# Nanobody variants against a PadR family regulator

The target was a PadR family transcriptional regulator from the TACK group of archaea, possibly a single domain of the full protein.

Target sequence: MGTAYQRLVRKLTIENLWLYVMSILKKEPLYGYEIGEKIGKNFGFKPGKVTCYMVLYKLKSEGLITTKTVPGNSGGPQRKYYVITPEGEKALEKAKTFLRKLYQEL

The binder was a nanobody of 122 residues.

Starting sequence: EVQLLESGGGEVQPGGSLRLSCAASGSPIDIYYASWYRQAPGKQREWVSTIDYDGKTYYAESVKGRFTISRDNAKNTLYLQMSSLRAEDTAVYYCARGVSSSIRRESNYNYWGQGTLVTVKP

Modelled complex:
Amino acid sequence: MGTAYQRLVRKLTIENLWLYVMSILKKEPLYGYEIGEKIGKNFGFKPGKVTCYMVLYKLKSEGLITTKTVPGNSGGPQRKYYVITPEGEKALEKAKTFLRKLYQEL
Amino acid sequence: EVQLLESGGGEVQPGGSLRLSCAASGSPIDIYYASWYRQAPGKQREWVSTIDYDGKTYYAESVKGRFTISRDNAKNTLYLQMSSLRAEDTAVYYCARGVSSSIRRESNYNYWGQGTLVTVKP
């Protein structure tokens, strides 16, 4: 499907969405619905909501993020923030180091 | 809008106690690393204490055993209980919050209060 370049872009964006989720969460804890929007704004591609929540679930199961439930505003429903963990920070830095080296050697 | 407002500073005798408060607005304080820093006259701002989002606490060696960091999530407020105060504890105390586990790195805190002055008389 598409050119070798287009396959590369797909592999490095949608198929490795966790990198972009982690990059956003490194800046600020967020609600799940905000993460996809911010990826679109900051990186120029927008993941589907289902795909984004599937990635969040897997990252949590791996211990790279956690959740914090807080009371809703004005007595509304509880809200769930997604929060990067120290393990997540290490994983993101390791990935960035790998990509920097790869870029420099290509 | 995020605001951090410190209070509780004042003058105290050596060996005395003070409790500092940092009222936070906007996002809940318990989803961040929340810290106290201090700056003595003519010195660089230094890290004092941190409480993480899991409630684990960390202290600079110079204050360990004398200061206790805590928070009240319902009031969205960070506290610093200071005991056995010494002249070298005289400083402006700042609260700050951030998202990085590198808690001693000042540049990792996105929001800072205006500070509250603590003076321990010689």

Residues were numbered sequentially along each chain, without an antibody numbering scheme. All structures and binding outcomes here were computed, and none was measured.

The site spanned helices, strands and a loop containing target Glu28 and Pro29. From the binder's CDR1, Pro28 rested on target Val70 and Tyr81, Ile31 lay between the loop and strands, and Tyr32 met the loop. Tyr53 of CDR2 lay against the strands. From CDR3, Arg97 paired with target Glu28, Val99 touched target Lys27 and Pro29, and Ser100 and Ser101 hydrogen-bonded to target Glu89.

Each round was built on and compared with the working design, the best up to that point.

## Round 1

With phenylalanine in place of Ile31 and aspartate in place of Ser100, predicted affinity fell sharply. No reliable binding geometry emerged, so the new contacts were unknown. Ile31 had fitted against target Pro29, Lys68 and Tyr81, where a ring may have been too bulky. Aspartate may also have repelled target Glu89, the serine's hydrogen-bond partner.

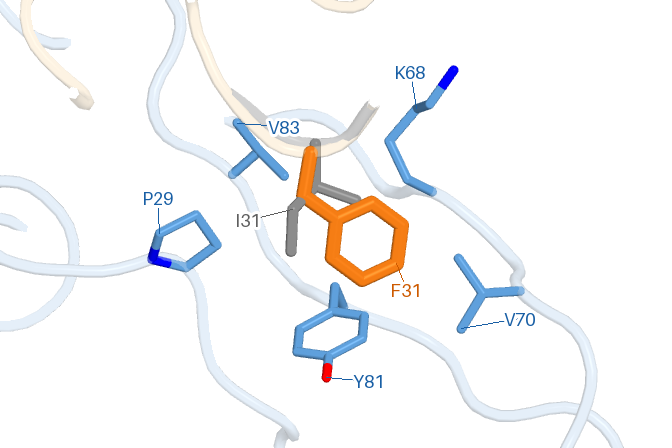
Phenylalanine in place of Ile31, overlaid on the earlier pose near target Pro29, Lys68 and Tyr81, with the old side chain gray, the new one orange and target residues blue. Here and below, any dashes link polar atoms that lie close in one sampled model; a bond that most other predictions lack is treated as absent in the text.

## Round 2

Carrying glutamine in place of Tyr53 and histidine in place of Arg97, the nanobody was predicted to bind far more weakly. It could not be placed with confidence. Tyr53 had covered target Thr66 and Val83, and Arg97 had formed a salt bridge with target Glu28. Glutamine lacks a ring and histidine is shorter than arginine and mostly neutral, so both interactions may have suffered.

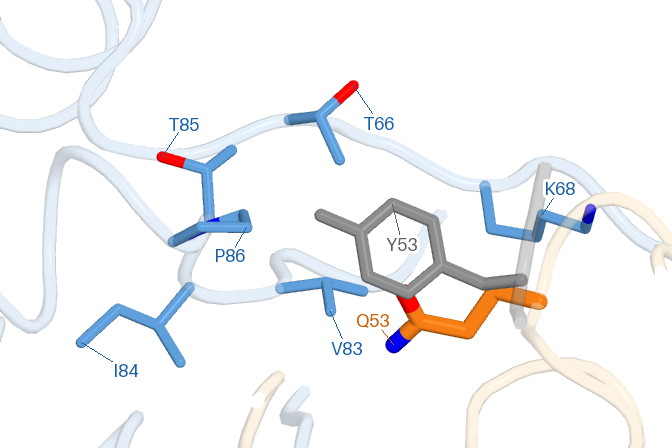
Glutamine in place of Tyr53, near target Thr66, Lys68 and Val83.

## Round 3

The complex bearing isoleucine in place of Pro28 and alanine in place of Tyr32 was modelled as much looser. Its arrangement was uncertain. Alanine could supply neither the tyrosine's hydrogen bond to target Glu28 nor its broad contact with the loop, and losing proline may have made CDR1 more flexible.

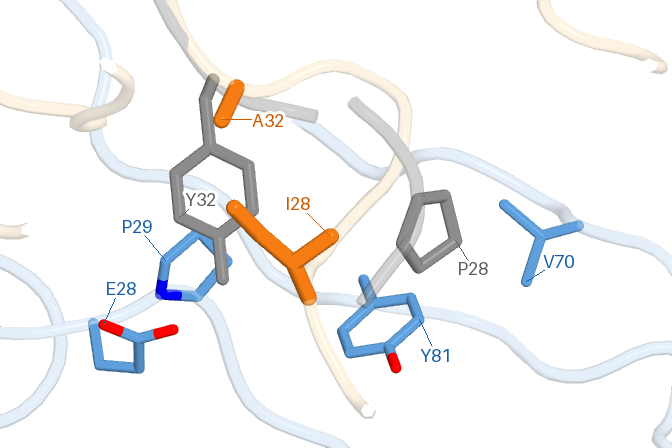
Isoleucine in place of Pro28 and alanine in place of Tyr32, overlaid on the earlier pose with target Glu28, Pro29, Val70 and Tyr81.

## Round 4

Once valine stood in place of Pro28 and glycine in place of Ser100, computed binding became far weaker. There was no dependable structure to inspect. Both mutations could have freed the backbone, and glycine removed the hydroxyl that had bonded to target Glu89.

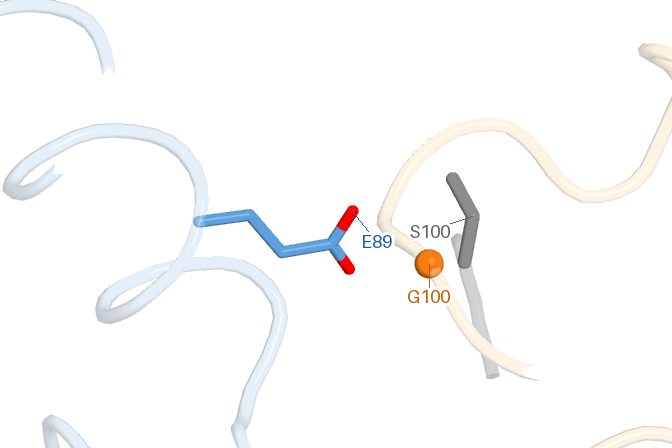
Glycine in place of Ser100, superimposed on the earlier pose beside target Glu89.

## Round 5

As a result of phenylalanine in place of Tyr32 and tryptophan in place of Ser101, expected affinity dropped steeply. The binder's position was unresolved, but each mutation removed a hydroxyl that had bonded to a target carboxylate, Glu28 and Glu89 respectively. The starting sequence remained the working design.

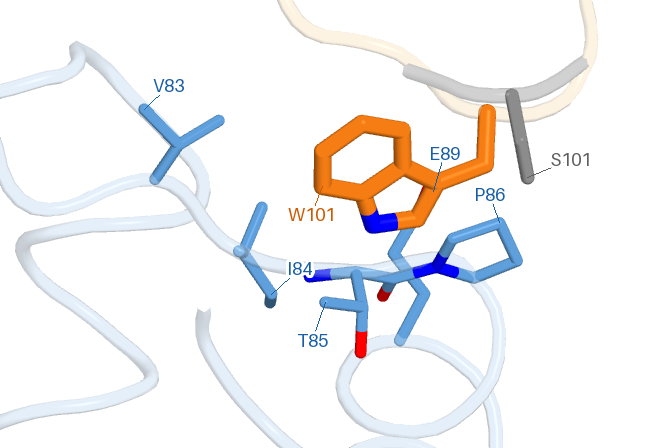
Tryptophan in place of Ser101, laid onto the earlier pose near target Thr85, Pro86 and Glu89.

## Round 6

Carrying alanine in place of Asp30 and glycine in place of Ser100, the nanobody was predicted to bind more strongly. Asp30 had only grazed target Lys68, and alanine made no lasting contact. That lysine now formed a salt bridge with binder Asp54 and was no longer close to the positive charge of binder Arg71. Better charge pairing plausibly outweighed losing the serine's bond to target Glu89 and binder Val99's contact with target Lys27. Both mutations were carried forward.

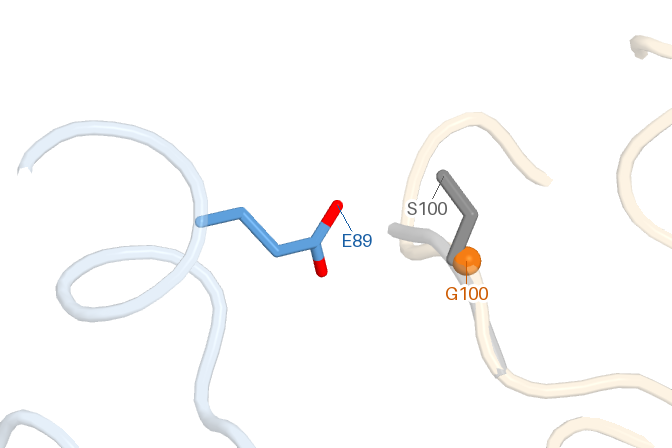
Glycine in place of Ser100, beside target Glu89.

## Round 7

The complex with methionine in place of Ala34 and serine in place of Gly100 was modelled as tighter. Serine restored the hydrogen bond to target Glu89, and binder Val99 again met target Lys27. Neither residue at binder position 34 held a steady target contact, so any contribution from methionine was probably indirect. This variant became the working design.

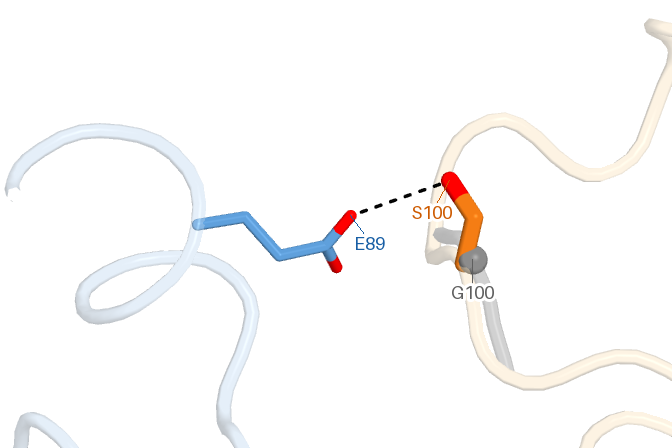
Serine in place of Gly100, beside target Glu89.

## Round 8

Once tryptophan was introduced in place of Tyr32 and tyrosine in place of Ser101, predicted binding stayed about the same. Tryptophan touched target Glu28 as well as Pro29, and binder Val99 reached target Lys26. Tyr101 lay against target Pro86, Glu89 and Lys90, keeping the backbone hydrogen bond to Glu89 but losing the side-chain one. Added packing may have offset that loss. Neither mutation was kept.

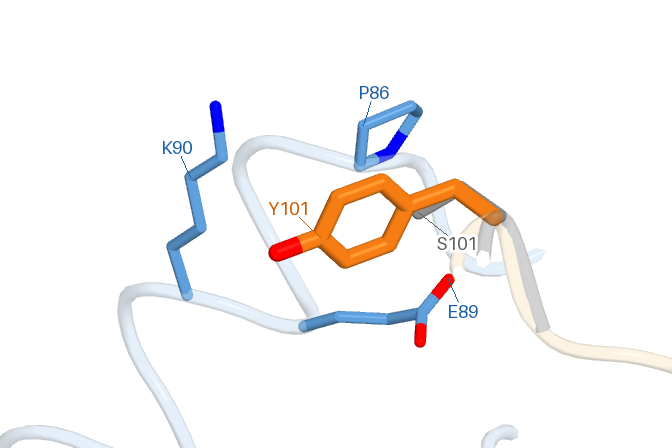
Tyrosine in place of Ser101, with target Pro86, Glu89 and Lys90.

## Round 9

With leucine in place of Ile31 and histidine in place of Ser100, computed affinity decreased. Leucine added contacts with target Lys68 and Val70, but binder Pro28 lost target Tyr81, and binder Tyr53 lost a hydrogen bond to the backbone of target Ile84. Histidine leaned on target Glu89 without the serine's hydrogen bond. The new packing apparently did not repay these losses.

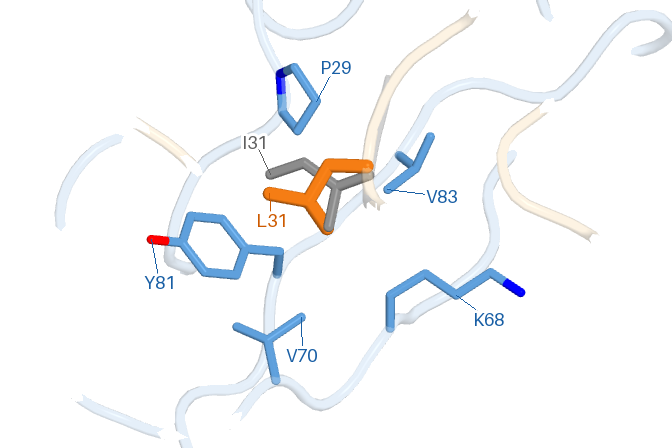
Leucine in place of Ile31, among target Pro29, Lys68, Val70 and Tyr81.

## Round 10

Carrying leucine in place of Ala30 and tyrosine in place of Val99, the nanobody was expected to be a much weaker binder. Leucine only brushed target Lys68 and Val70. Tyrosine lay along target Lys26 and Lys27 but gave up Pro29, suggesting that compact valine fitted that loop better.

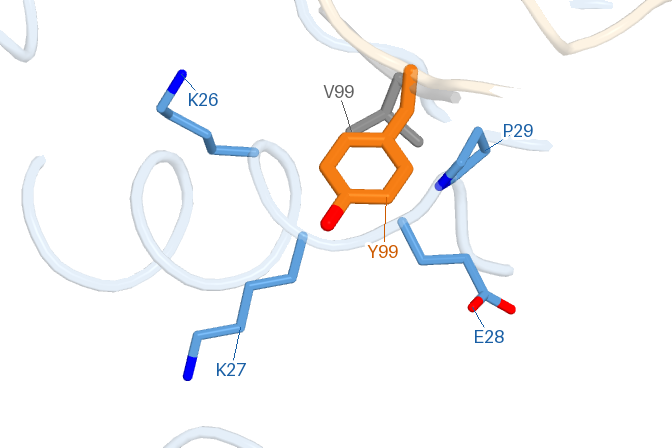
Tyrosine in place of Val99, near target Lys26, Lys27, Glu28 and Pro29.

## Round 11

The complex bearing tryptophan in place of Tyr33 and leucine in place of Ser101 was predicted to be far looser. No trustworthy placement was found. Tyr33 had only skimmed target Pro86, whereas Ser101 had bonded to target Glu89 through both backbone and side chain. Leucine's lack of a hydroxyl was one possible cause, and the added bulk of either residue another.

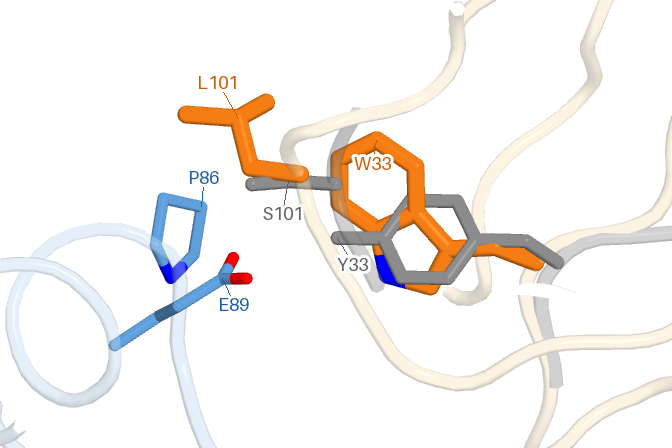
Leucine in place of Ser101 and tryptophan in place of Tyr33, with target Pro86 and Glu89.

## Round 12

Once glutamine stood in place of Ala30 and threonine in place of Ser100, modelled binding became tighter. Glutamine reached target Val70, where alanine had made no stable contact. Threonine exchanged the serine's hydrogen bond to target Glu89 for packing against target Lys26, perhaps helped by its extra methyl group. Either contact could have supplied the gain, and both mutations entered the working design.

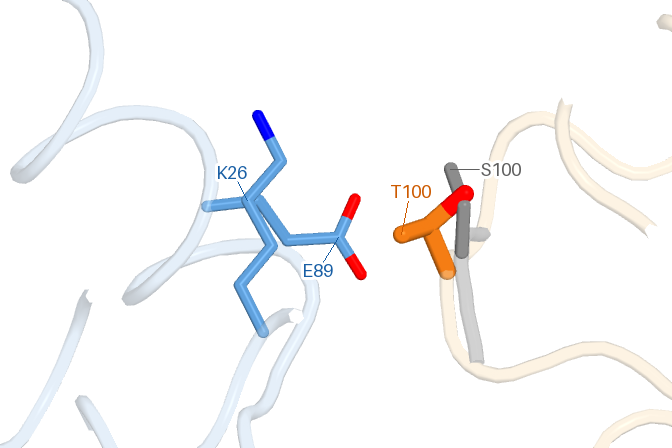
Threonine in place of Ser100, with target Lys26 and Glu89.

## Round 13

As a result of tryptophan in place of Pro28 and arginine in place of Ser101, predicted affinity decreased greatly. The binding mode was uncertain. Tryptophan may have overfilled the proline's place on target Val70 and Tyr81. Arginine, though opposite in charge to target Glu89, may have been too long to reproduce the serine's bond.

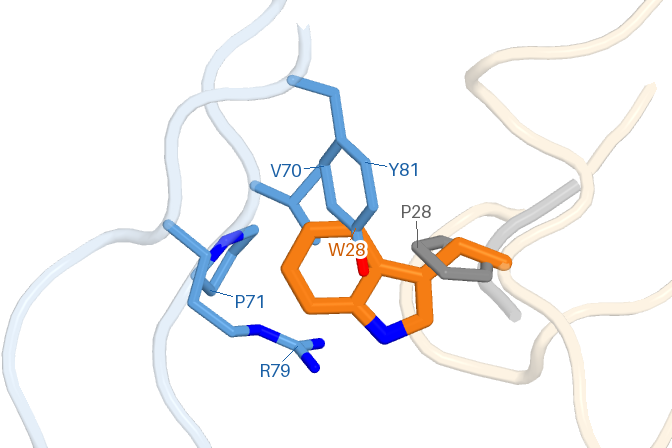
Tryptophan in place of Pro28, overlaid on the earlier pose near target Val70, Pro71, Arg79 and Tyr81.

## Round 14

Carrying phenylalanine in place of Gln30 and tyrosine in place of Asp54, the nanobody was computed to bind more weakly. Phenylalanine touched target Lys68 in addition to Val70, while binder Tyr53 switched from packing against that lysine to a backbone hydrogen bond. Tyr54 scarcely reached target Thr66, and the aspartate's salt bridge to Lys68 was gone, a likely cost.

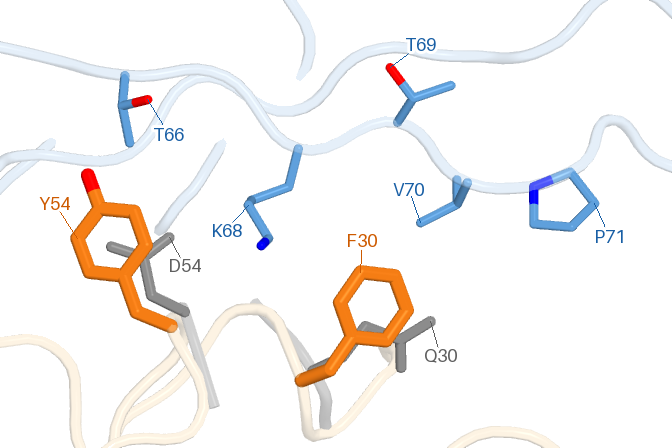
Phenylalanine in place of Gln30 and tyrosine in place of Asp54, near target Thr66, Lys68 and Val70.

## Round 15

The complex with methionine in place of Asp54 and aspartate in place of Thr100 was expected to be looser. Methionine found no steady partner, so the salt bridge to target Lys68 was again lost, and binder Tyr53 made the same switch. Asp100 gained a salt bridge with target Lys26 but sat near target Glu89, where repulsion may have cancelled the benefit.

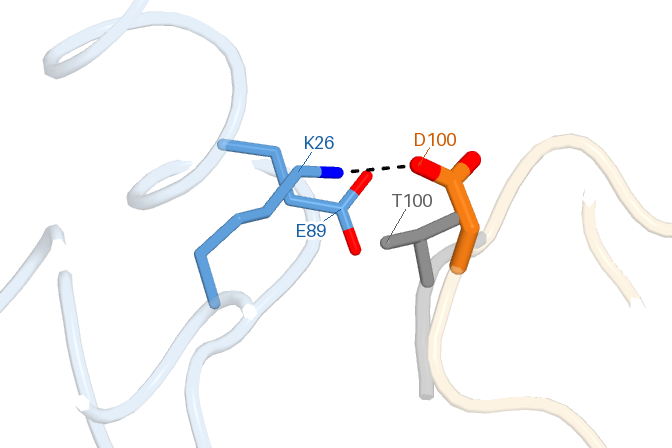
Aspartate in place of Thr100, with target Lys26 and Glu89.

## Round 16

Once glycine was introduced in place of Ser27 and threonine in place of Ser101, predicted binding became much weaker. Glycine lost only a glancing contact with target Glu28, while threonine kept the hydrogen bonds to target Glu89 and the packing against Pro86. The contacts did not explain so large a drop.

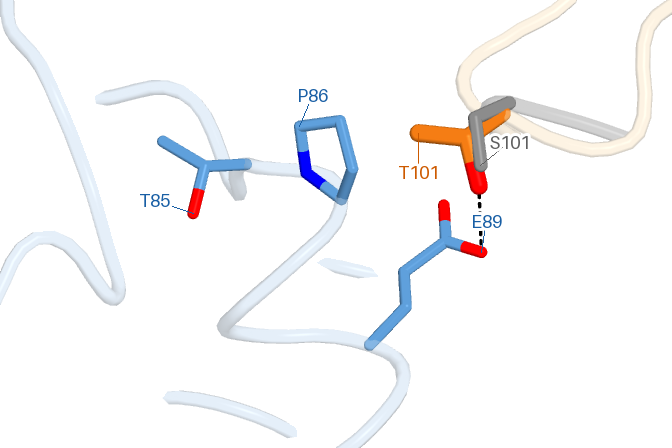
Threonine in place of Ser101, near target Thr85, Pro86 and Glu89.

## Round 17

With valine in place of Pro28 and asparagine in place of Val99, modelled affinity declined. Val28 kept target Val70 but lost Tyr81. Asparagine hydrogen-bonded to the backbone of target Leu25 and Lys26 and touched Glu28 and Pro29, but gave up packing against Lys26 and Lys27. The new bonds may not have repaid the lost nonpolar contact and the cost of stripping water from an amide.

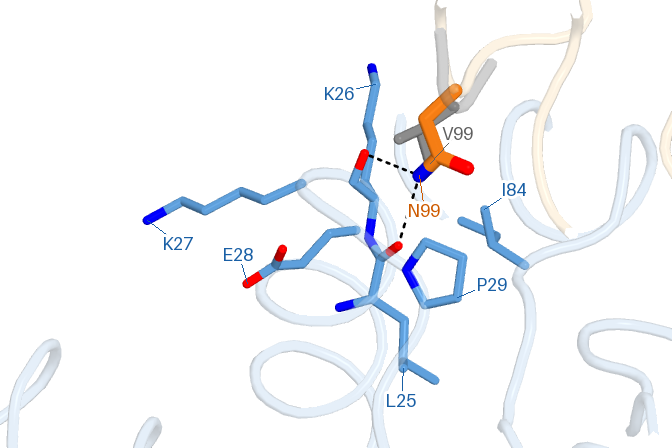
Asparagine in place of Val99, alongside target Leu25 through Pro29.

## Round 18

Carrying threonine in place of Pro28 and glycine in place of Thr100, the nanobody was predicted to be a far weaker binder. It took up no convincing position. The former residues had rested on target Val70 and Tyr81 and on target Lys26, respectively, so poorer packing and floppier loops were both plausible causes.

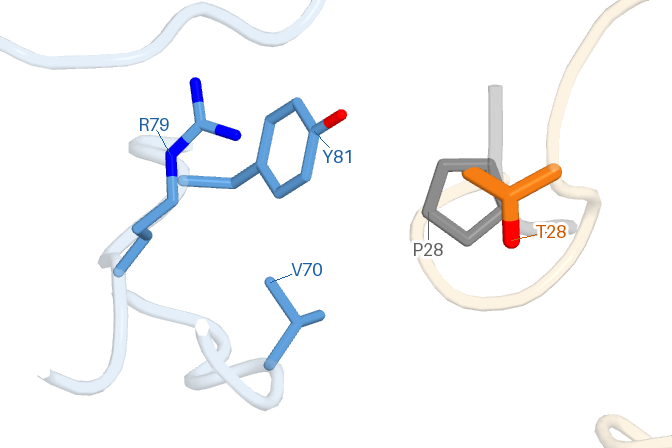
Threonine in place of Pro28, near target Val70, Arg79 and Tyr81.

## Round 19

The complex bearing methionine in place of Tyr33 and asparagine in place of Thr100 was computed to be much looser. Methionine lost the tyrosine's light contacts with target Pro86 and Glu89, and asparagine lay against target Pro86 instead of Lys26. Binder Pro28 also lost target Tyr81, and binder Ser101 its backbone bond to Glu89, suggesting a shift across the interface. Neither mutation was kept.

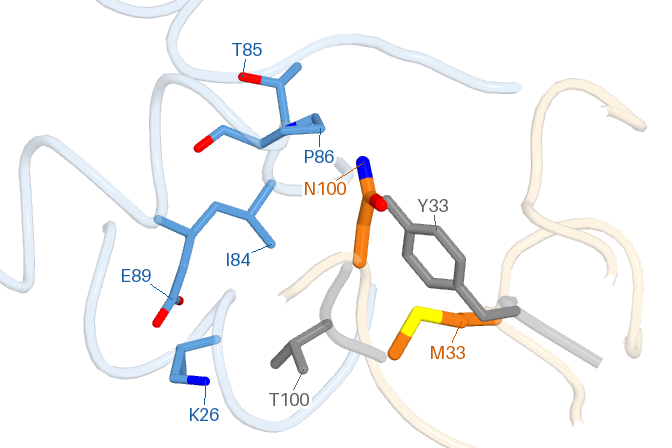
Asparagine in place of Thr100 and methionine in place of Tyr33, with target Lys26, Pro86 and Glu89.

## The final design

The best design overall came from round 12.

Final sequence: EVQLLESGGGEVQPGGSLRLSCAASGSPIQIYYMSWYRQAPGKQREWVSTIDYDGKTYYAESVKGRFTISRDNAKNTLYLQMSSLRAEDTAVYYCARGVTSSIRRESNYNYWGQGTLVTVKP

Relative to the start, it carried glutamine in place of Asp30, methionine in place of Ala34 and threonine in place of Ser100. Its predicted binding was far better, and its interface was modelled with confidence.

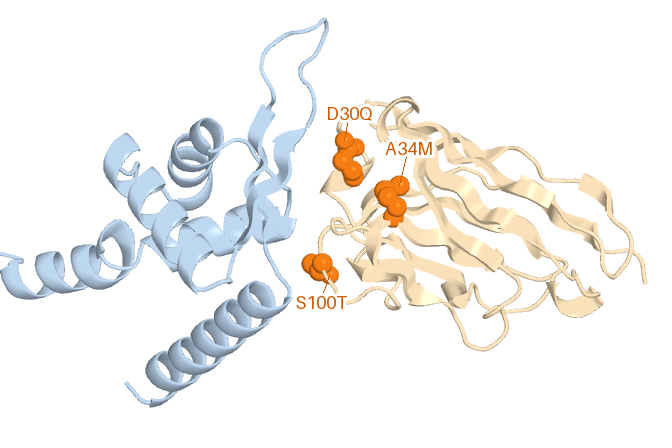
The whole final complex, with the target pale blue, the binder pale orange and side chains differing from the start as orange spheres.

## What this target wanted from a binder

Because mutations came in pairs, preferences at single positions remained inferences. The predictions favored a compact nonpolar center, with binder Pro28 on target Val70 and Tyr81, binder Ile31 on target Pro29 and Tyr81, and binder Val99 on target Lys26, Lys27 and Pro29. Every variant altering one of these binder residues fared worse. Aromatic side chains completed the packing, binder Tyr32 against target Glu28 and Pro29, and binder Tyr53 against target Lys68 and Val83.

Around that center, the predictions favored matched polar partners: binder Asp54 for target Lys68, binder Arg97 for target Glu28, and the small hydroxyl side chain of binder Ser101 for target Glu89. Among replacements for that serine, only tyrosine, paired with tryptophan at position 32, held level. Uncharged glutamine at binder position 30 and threonine at 100 did best together.

The predictions disfavored variants that removed either salt bridge, placed an acid at binder position 100 beside target Glu89, or exchanged the compact residues at binder positions 28, 31 and 99 for bulkier, differently shaped or polar ones, even when new contacts appeared.